The target is a STAS domain-containing protein from Streptomyces.

Target sequence: MLDGFRAVPRWSDGVATVVVSGEIDYVTAPHLRQALDDCLARRPRRVDIDFREVTFCDLCGLNALLRARRKARAAGSGLRVLNVSESIDAHLFRPLGAGDLIAPKVARADRLAD

Starting minibinder sequence: PERKTYYVKLKSGERVIIDVIKDGDRLLIIVRLEETGEEIVVVRFNAGRLELDINHVYLPRETMQEILAIIVKLIAKAFNFN

Co-folded model of the target and the binder:
């Protein structure tokens, strides 16, 4: 286990939710990749990648997510990233046009309406 | 297709060669290590859709952040010429 980094899968109703915490860079991105590959090998309906506790992500992290999306499409699985911080979105996802990876924000009231 | 080549010495000490290739609304950016010729980051845009390939080389976070900043500037520059 790399210091402070974790990628923990949880399974419910054919959805794999991978809760990621810590920092994602060249040292930790291979571990994220492996966790996502393992989930996708089971051909889930969707993989949700929860960034709530991610404190740093660079191009290596984004590459792992884009690779996982390509693999998900090949497997017939959905993939989306949840709870991306404003800082990570503004400095990595948004400038590179990668916002289509991020699930729409859902407020409690919006959830009932949807 | 239009091609521009940049030679950049990163603050981290690495020298990179960056090719920016534009073909209409398609954009390709290739970052290579000067010493080895190895492609370390490849970014492709097709009609605003991002494709990225950086599985070739693992780089320290500081170096990747410098490369990210350069790529963002080059994307902005390339689309300001359309």
């Amino acid at each position: 286990m790399l210091d402070g980094f974790r990628a923990v899968p949880r399974w419910s109703d054919g959805v794999a939710t991978v809760v990621v915490s810590g920092e994602i860079d060249y040292v930790t991105a291979p571990h994220l990749r492996q966790a996502l590959d393992d989930c996708l090998a089971r051909r889930p309906r969707r993989v949700d990648i929860d960034f709530r506790e991610v404190t740093f992500c660079d191009l290596c992290g984004l590459n792992a997510l884009l690779r996982a999306r390509r693999k998900a499409r090949a497997a017939g699985s959905g993939l989306r990233v949840l709870n991306v911080s404003e800082s990570i979105d503004a400095h990595l996802f948004r400038p590179l046009g990668a916002g289509d990876l991020i699930a729409p924000k859902v407020a409690r009231a919006d959830r009932l309406a949807d | 297709p239009e091609r521009k080549t940049y030679y950049v010495k990163l603050k981290s000490g690495e020298r990179v060669i960056i090719d920016v290739i534009k073909d209409g609304d398609r954009l390709l950016i290739i970052v290579r290590l000067e010493e080895t010729g190895e492609e370390i980051v490849v970014v492709r845009f097709n009609a605003g859709r991002l494709e990225l390939d950086i599985n070739h080389v693992y780089l320290p976070r500081e170096t990747m952040q410098e490369i990210l900043a350069i790529i963002v500037k080059l994307i902005a520059k390339a689309f300001n010429f359309n």

Every structure and binding effect described here is computed rather than measured.

## Round 1

What does Arg49→Lys/Gln65→Lys do to the starting binder?

Result: Computed binding goes down. The binder's loop residue Arg49 lies near the like-charged target Arg73, while Lys49 makes no lasting contact. In the binder's helix, Gln65 rests against target Phe56, which Lys65 only grazes. That lost packing may outweigh any relief from repulsion. The starting design remains the incumbent, the best so far.

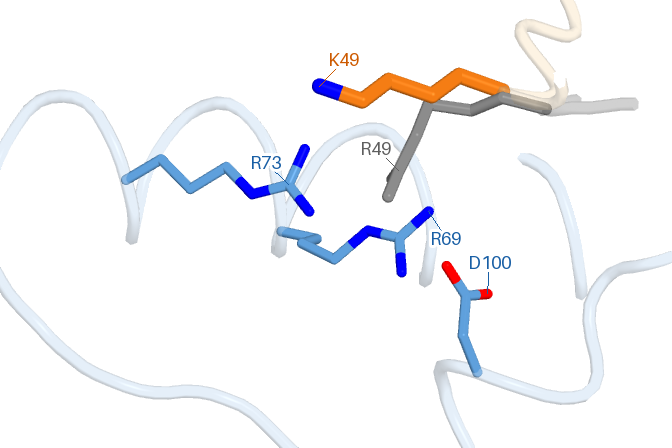
Arg49→Lys near target Arg69, Arg73 and Asp100, with the old side chain gray, the new one orange and target residues blue. In every panel, a dashed line is a polar contact in that particular model; the text goes by what most predictions agree on, which may be fewer bonds.

## Round 2

How does the binder fare with Tyr58→Ile/Arg61→Trp?

Result: It is far less likely to bind, by the model. In the incumbent, loop residue Tyr58 lies against target Tyr26, and helix residue Arg61 forms salt bridges with target Glu23 and Asp25 while touching Phe56. The variant has no reliable placement, so its contacts are unknown, but tryptophan cannot supply that positive charge.

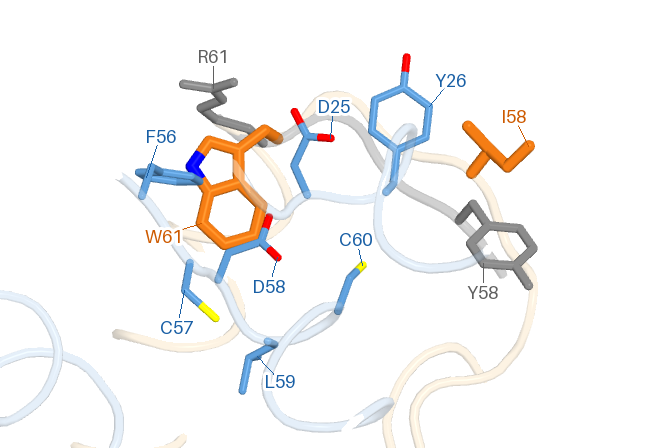
Arg61→Trp/Tyr58→Ile laid onto the earlier pose, near target Asp25, Tyr26 and Phe56.

## Round 3

What follows from Arg61→Phe/Ile75→Val?

Result: Computed binding falls steeply. Phe61 lies against target Asp25, Tyr26 and Val27, without salt bridges. Further along the helix, Val75 packs against target Leu96, which Ile75 only brushes. The binder shifts, and its strand residues Leu52 and Ile54 lose some hydrophobic contacts. New packing apparently cannot make up for these losses.

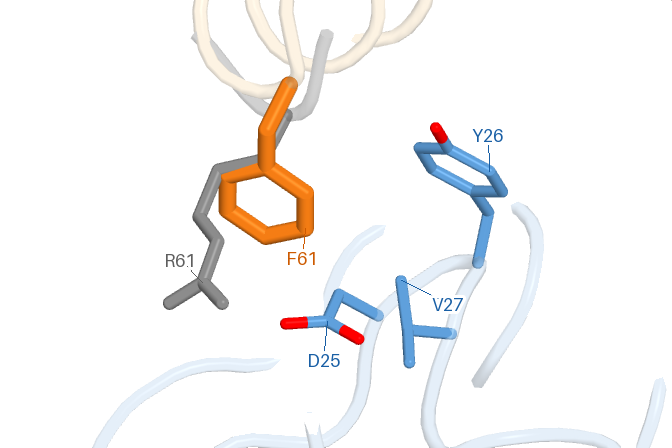
Arg61→Phe beside target Asp25, Tyr26 and Val27, with the old binder laid onto the new pose.

## Round 4

Where does the binder stand after Tyr58→His/Leu59→Ile/Met64→Gln?

Result: By the model, it is less likely to bind. His58 keeps the contact with target Tyr26, while the neighbouring Ile59 loses leucine's faint touch there. In the helix, Met64 covers target Leu59 and Cys60; Gln64 leaves Cys60 and hydrogen-bonds to target Asp58 and the Leu59 backbone. Burying a polar amide may cost more than those bonds return, though the three mutations cannot be separated.

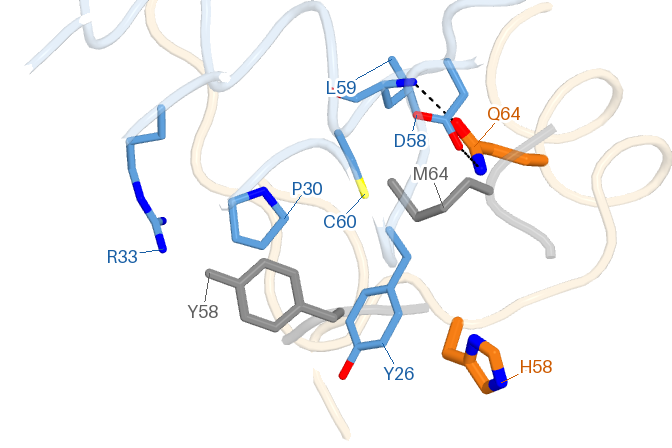
Met64→Gln/Tyr58→His near target Tyr26, Asp58, Leu59 and Cys60.

## Round 5

What happens with Tyr58→Phe/Leu68→Asn?

Result: Computed binding goes up sharply, and this becomes the incumbent. Helix residue Leu68 sits among target Leu59, Leu92 and Leu96. Asn68 keeps Leu59 and hydrogen-bonds to target Asp58, while Phe58 only skims Tyr26.

The binder also shifts. Its Leu59 gains a backbone hydrogen bond to target Tyr26, and Arg61 leaves Phe56 to lie along Asp25 and Val27. The new seating may matter more than either side chain's own contacts.

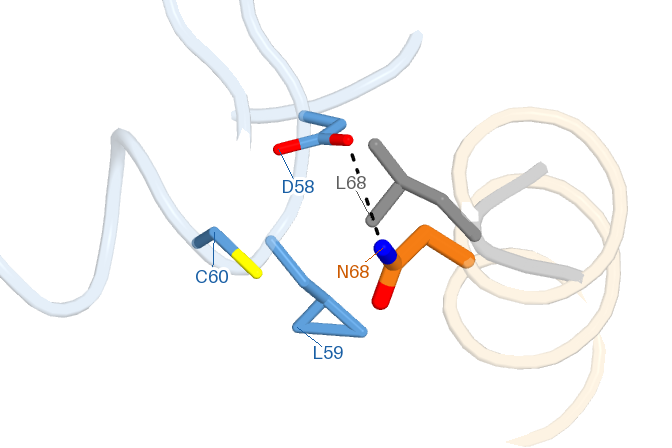
Leu68→Asn beside target Asp58, Leu59 and Cys60, with the old binder laid onto the new pose.

## Round 6

How does the new incumbent respond to Phe58→Tyr/Gln65→Tyr/Ala76→Ile?

Result: The model makes it much less likely to bind. In the incumbent's pose, Gln65 hydrogen-bonds to both target Glu23 and Asp25; Tyr65 keeps only the bond to Asp25. Position 58 still grazes target Tyr26, and helix position 76 still meets Pro95. Binder Val72 loses Pro95 and Phe81 loses Gly97, so bulkier side chains may be disturbing the fit.

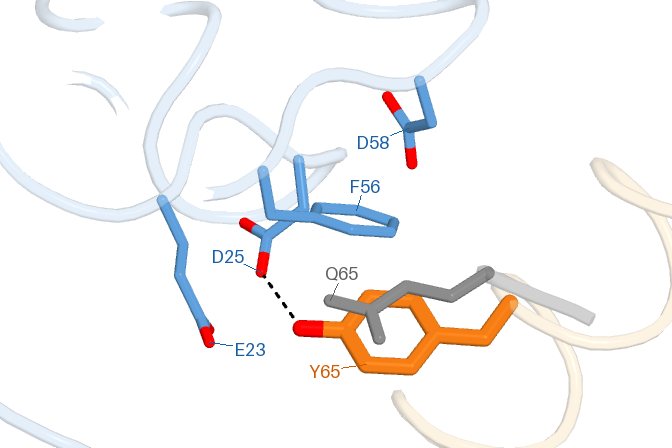
Gln65→Tyr among target Glu23, Asp25, Phe56 and Asp58.

## Round 7

What is the effect of Ile54→Ser/Arg61→Tyr?

Result: Computed binding drops a long way. Strand residue Ile54 covers target Leu59, Cys60 and Asn63, and Arg61 pairs with target Asp25. Serine offers little hydrophobic surface and tyrosine no positive charge, so either could be responsible. The model finds no dependable pose for the variant.

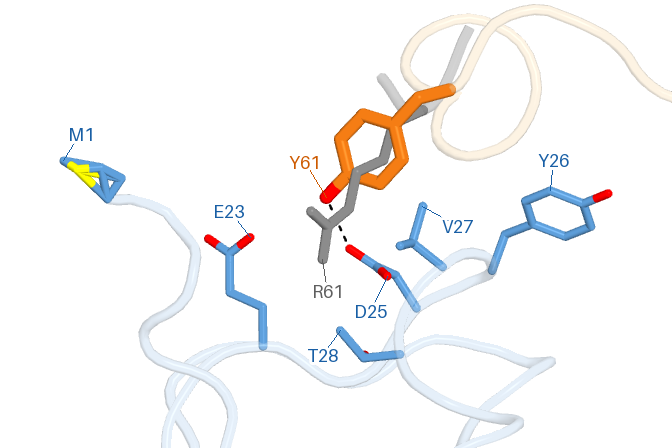
Arg61→Tyr near target Glu23, Asp25, Tyr26 and Val27.

## Round 8

What comes of Arg49→Lys/Val72→Thr?

Result: The binder is more likely to bind, by the model, and both mutations carry forward. Neither residue at 49 holds a target contact. In the helix, Thr72, similar in shape to valine, keeps target Leu59, Leu92 and Leu96 but gives up Pro95. Binder Gln65 adds packing against Asp25. These small differences do not clearly explain the gain.

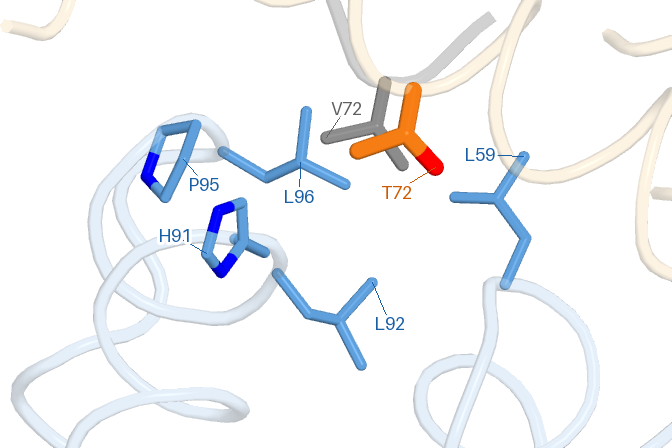
Val72→Thr near target Leu59, Leu92, Pro95 and Leu96.

## Round 9

How does the strand mutation pair Glu51→Lys/Asp53→Ala fare?

Result: Computed binding is about the same, and the incumbent stays. Position 51 only brushes target Arg70 with either charge. Ala53 drops aspartate's slight contact with target Asn63, and binder Leu52 loses target Leu59. Strand side chains alternate sides, so these two probably point away from the main interface.

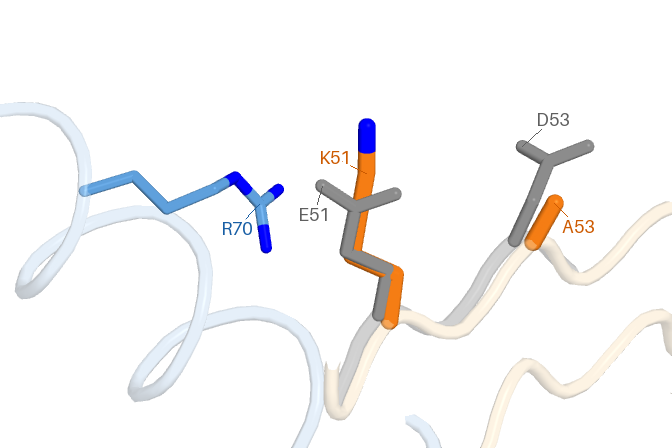
Glu51→Lys/Asp53→Ala near target Arg70.

## Round 10

What does Leu50→Lys/Gln65→Met bring?

Result: The variant is less likely to bind, according to the model. Strand residue Leu50 nestles against target Leu66, Gly97 and Ala98; Lys50 keeps only Gly97, hydrogen-bonding to its backbone. Met65 retains target Phe56 but cannot replace glutamine's bonds to Glu23 and Asp25. Both look like mismatches: a charge at a hydrophobic patch, and a nonpolar chain beside acids.

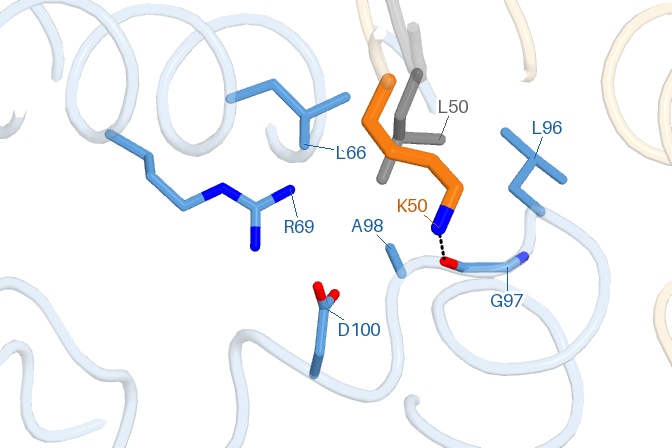
Leu50→Lys near target Leu66, Gly97 and Ala98.

## Round 11

What about Leu59→Arg/Ala76→Ser in the binder?

Result: Computed binding is essentially unchanged, so neither mutation is kept. Binder position 59 bonds to target Tyr26 through its backbone, which arginine can do as well as leucine. Ser76, nearly as small as alanine, still rests on target Pro95.

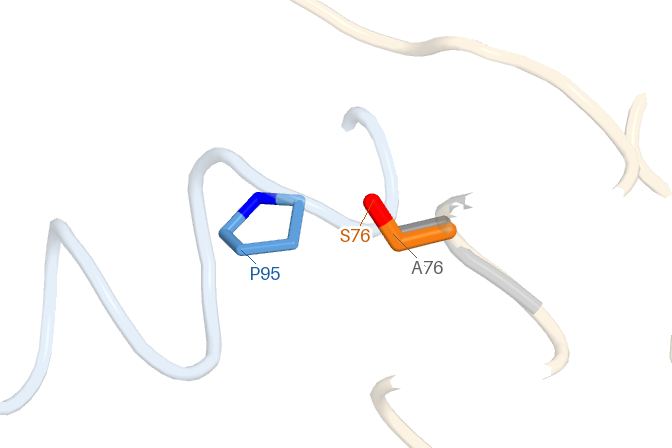
Ala76→Ser beside target Pro95.

## Round 12

Which way does Leu52→Val/Arg61→Asn move the prediction?

Result: Computed binding goes down heavily. On the strand, Val52 keeps leucine's contacts with target Leu59 and Asn63. Asn61 still touches target Val27, but a neutral hydrogen bond replaces the salt bridge to Asp25. Binder Thr72 also loses target Leu59. The missing charge is the likelier cause, although the shorter valine may contribute.

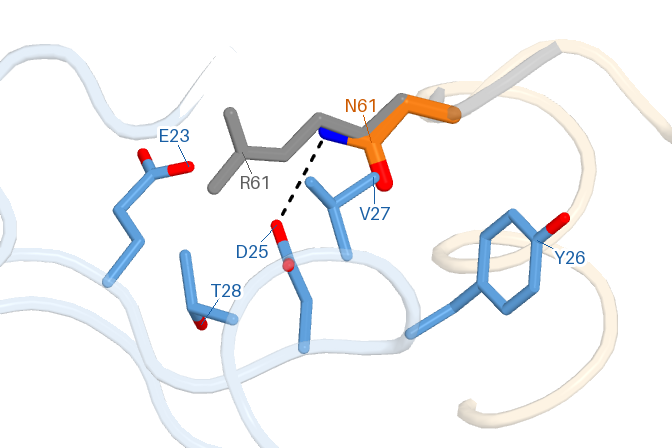
Arg61→Asn near target Glu23, Asp25 and Val27.

## Round 13

How do Leu50→Phe/Phe58→His/Arg61→His perform together?

Result: By the model, this binder is far less likely to bind. Phe50 keeps leucine's partners and adds target Leu96, while His58 slips away from Tyr26. His61 hydrogen-bonds to target Glu23 but abandons Asp25 and Val27. Histidine is shorter than arginine and mostly uncharged at neutral pH, so it is probably a poor substitute here.

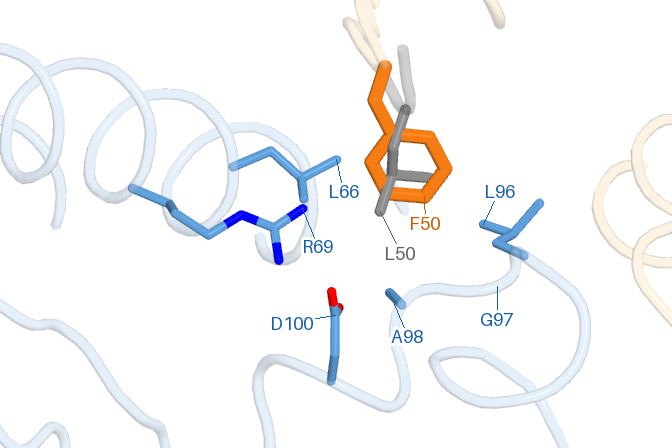
Leu50→Phe near target Leu66, Leu96, Gly97 and Ala98.

## Round 14

What results from Phe58→Glu/Gln65→Lys/Asn68→Met?

Result: Computed binding goes up, making this the incumbent. Lys65 turns glutamine's hydrogen bonds with target Glu23 and Asp25 into salt bridges and keeps Phe56. Met68 gives up the hydrogen bond to target Asp58 but lies across Asp58, Leu59 and Cys60. Glu58, like phenylalanine, hardly meets Tyr26, and binder Leu50 gains a backbone hydrogen bond to target Arg69.

Charge pairing and broader packing are both plausible reasons. Lys65 forms no such bridges in round 1, which suggests that its value depends on the pose.

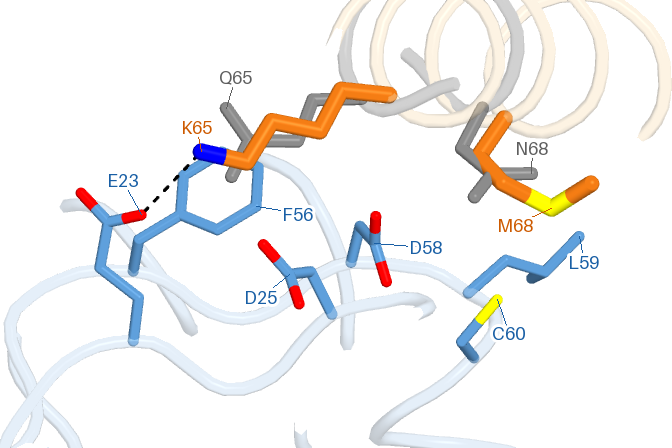
Gln65→Lys/Asn68→Met near target Glu23, Asp25, Phe56, Asp58, Leu59 and Cys60.

## Round 15

What does the model make of Ile54→Met/Asn82→Ala?

Result: It rates the binder less likely to bind. Met54 leaves target Leu59 and Asn63 for Tyr26. At the chain's end, Ala82 just reaches target Arg94 and Pro95, where asparagine has no lasting contact. Binder Leu50 loses its bond to Arg69, Leu52 loses Leu66, and Lys49 approaches the like-charged target Arg70. Branched isoleucine may hold this strand in place better than flexible methionine.

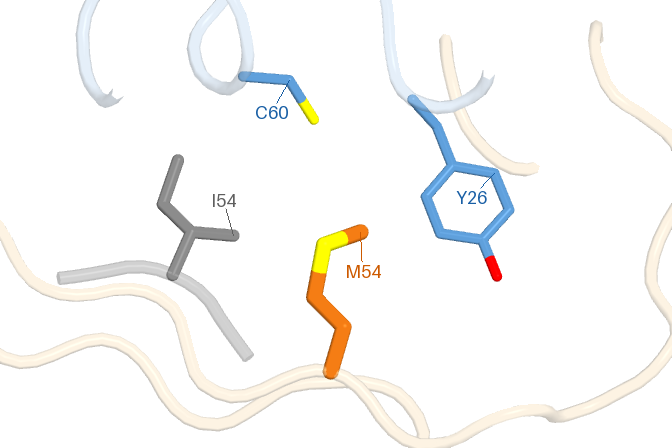
Ile54→Met near target Tyr26 and Cys60, with the old binder laid onto the new pose.

## Round 16

How does Glu51→Val/Thr72→Asp turn out?

Result: Computed binding falls a great deal. Val51 loses a marginal contact with target Arg70. Thr72 lightly touches target Leu59, His91, Leu92 and Leu96, whereas Asp72 grazes only His91 and Leu92. Binder Leu50 and Leu52 again lose contacts with Arg69 and Leu66, respectively. Since round 9 tolerates a change at 51, the likelier problem is a negative charge beside the target's leucines.

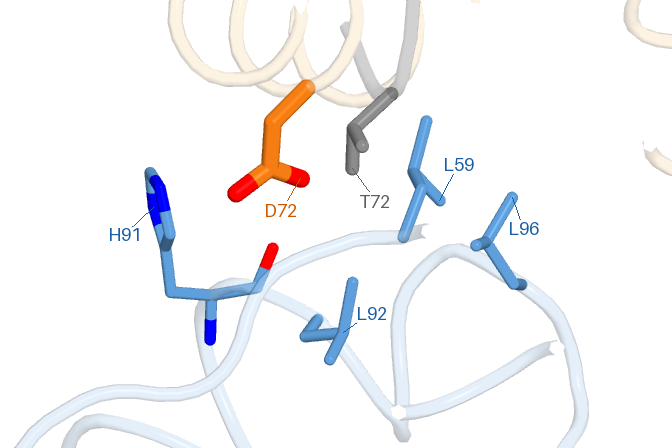
Thr72→Asp near target Leu59, His91, Leu92 and Leu96.

## What this target wants from a binder

The best design comes from round 14. Relative to the start, it carries Arg49→Lys/Tyr58→Glu/Gln65→Lys/Leu68→Met/Val72→Thr. By the model, it is far more likely to bind, and its interface is predicted with confidence.

Final sequence: PERKTYYVKLKSGERVIIDVIKDGDRLLIIVRLEETGEEIVVVRFNAGKLELDINHVELPRETMKEIMAIITKLIAKAFNFN

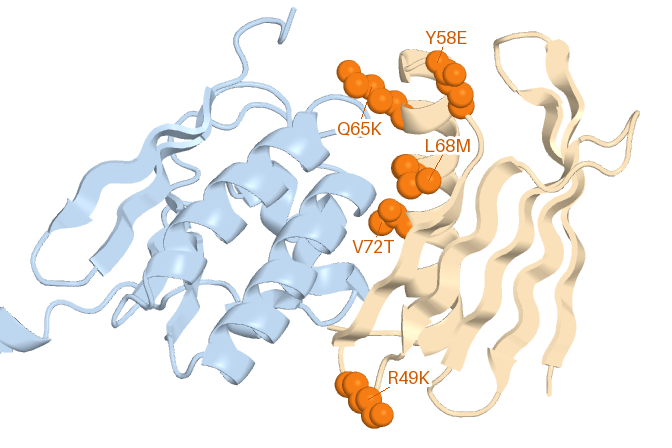
The final complex, with the target pale blue, the binder pale orange and the side chains that differ from the start as orange spheres.

The predictions favor positive charge facing target Glu23 and Asp25, supplied by binder Arg61 and Lys65. Every variant lacking Arg61 fares far worse, although each also carries another mutation.

They also favor a hydrophobic strand face, with binder Leu50, Leu52 and Ile54 covering target Leu59, Asn63, Leu66 and Ala98. On the helix, Met68 spans target Asp58 to Cys60, while Ile71, Ile75, Ala76 and the nearby Phe81 together meet target Leu59, Pro95 and Leu96. Binder Met64 lies against target Tyr26, and backbone hydrogen bonds to Tyr26 and Arg69 complete the interface.

Binder positions 51, 53 and 59 appear more forgiving, while small, uncharged residues seem to suit 72 and 76. The predictions argue against replacing Arg61 or Ile54, putting tyrosine or methionine at 65, and bringing charge to the hydrophobic patches at 50 and 72.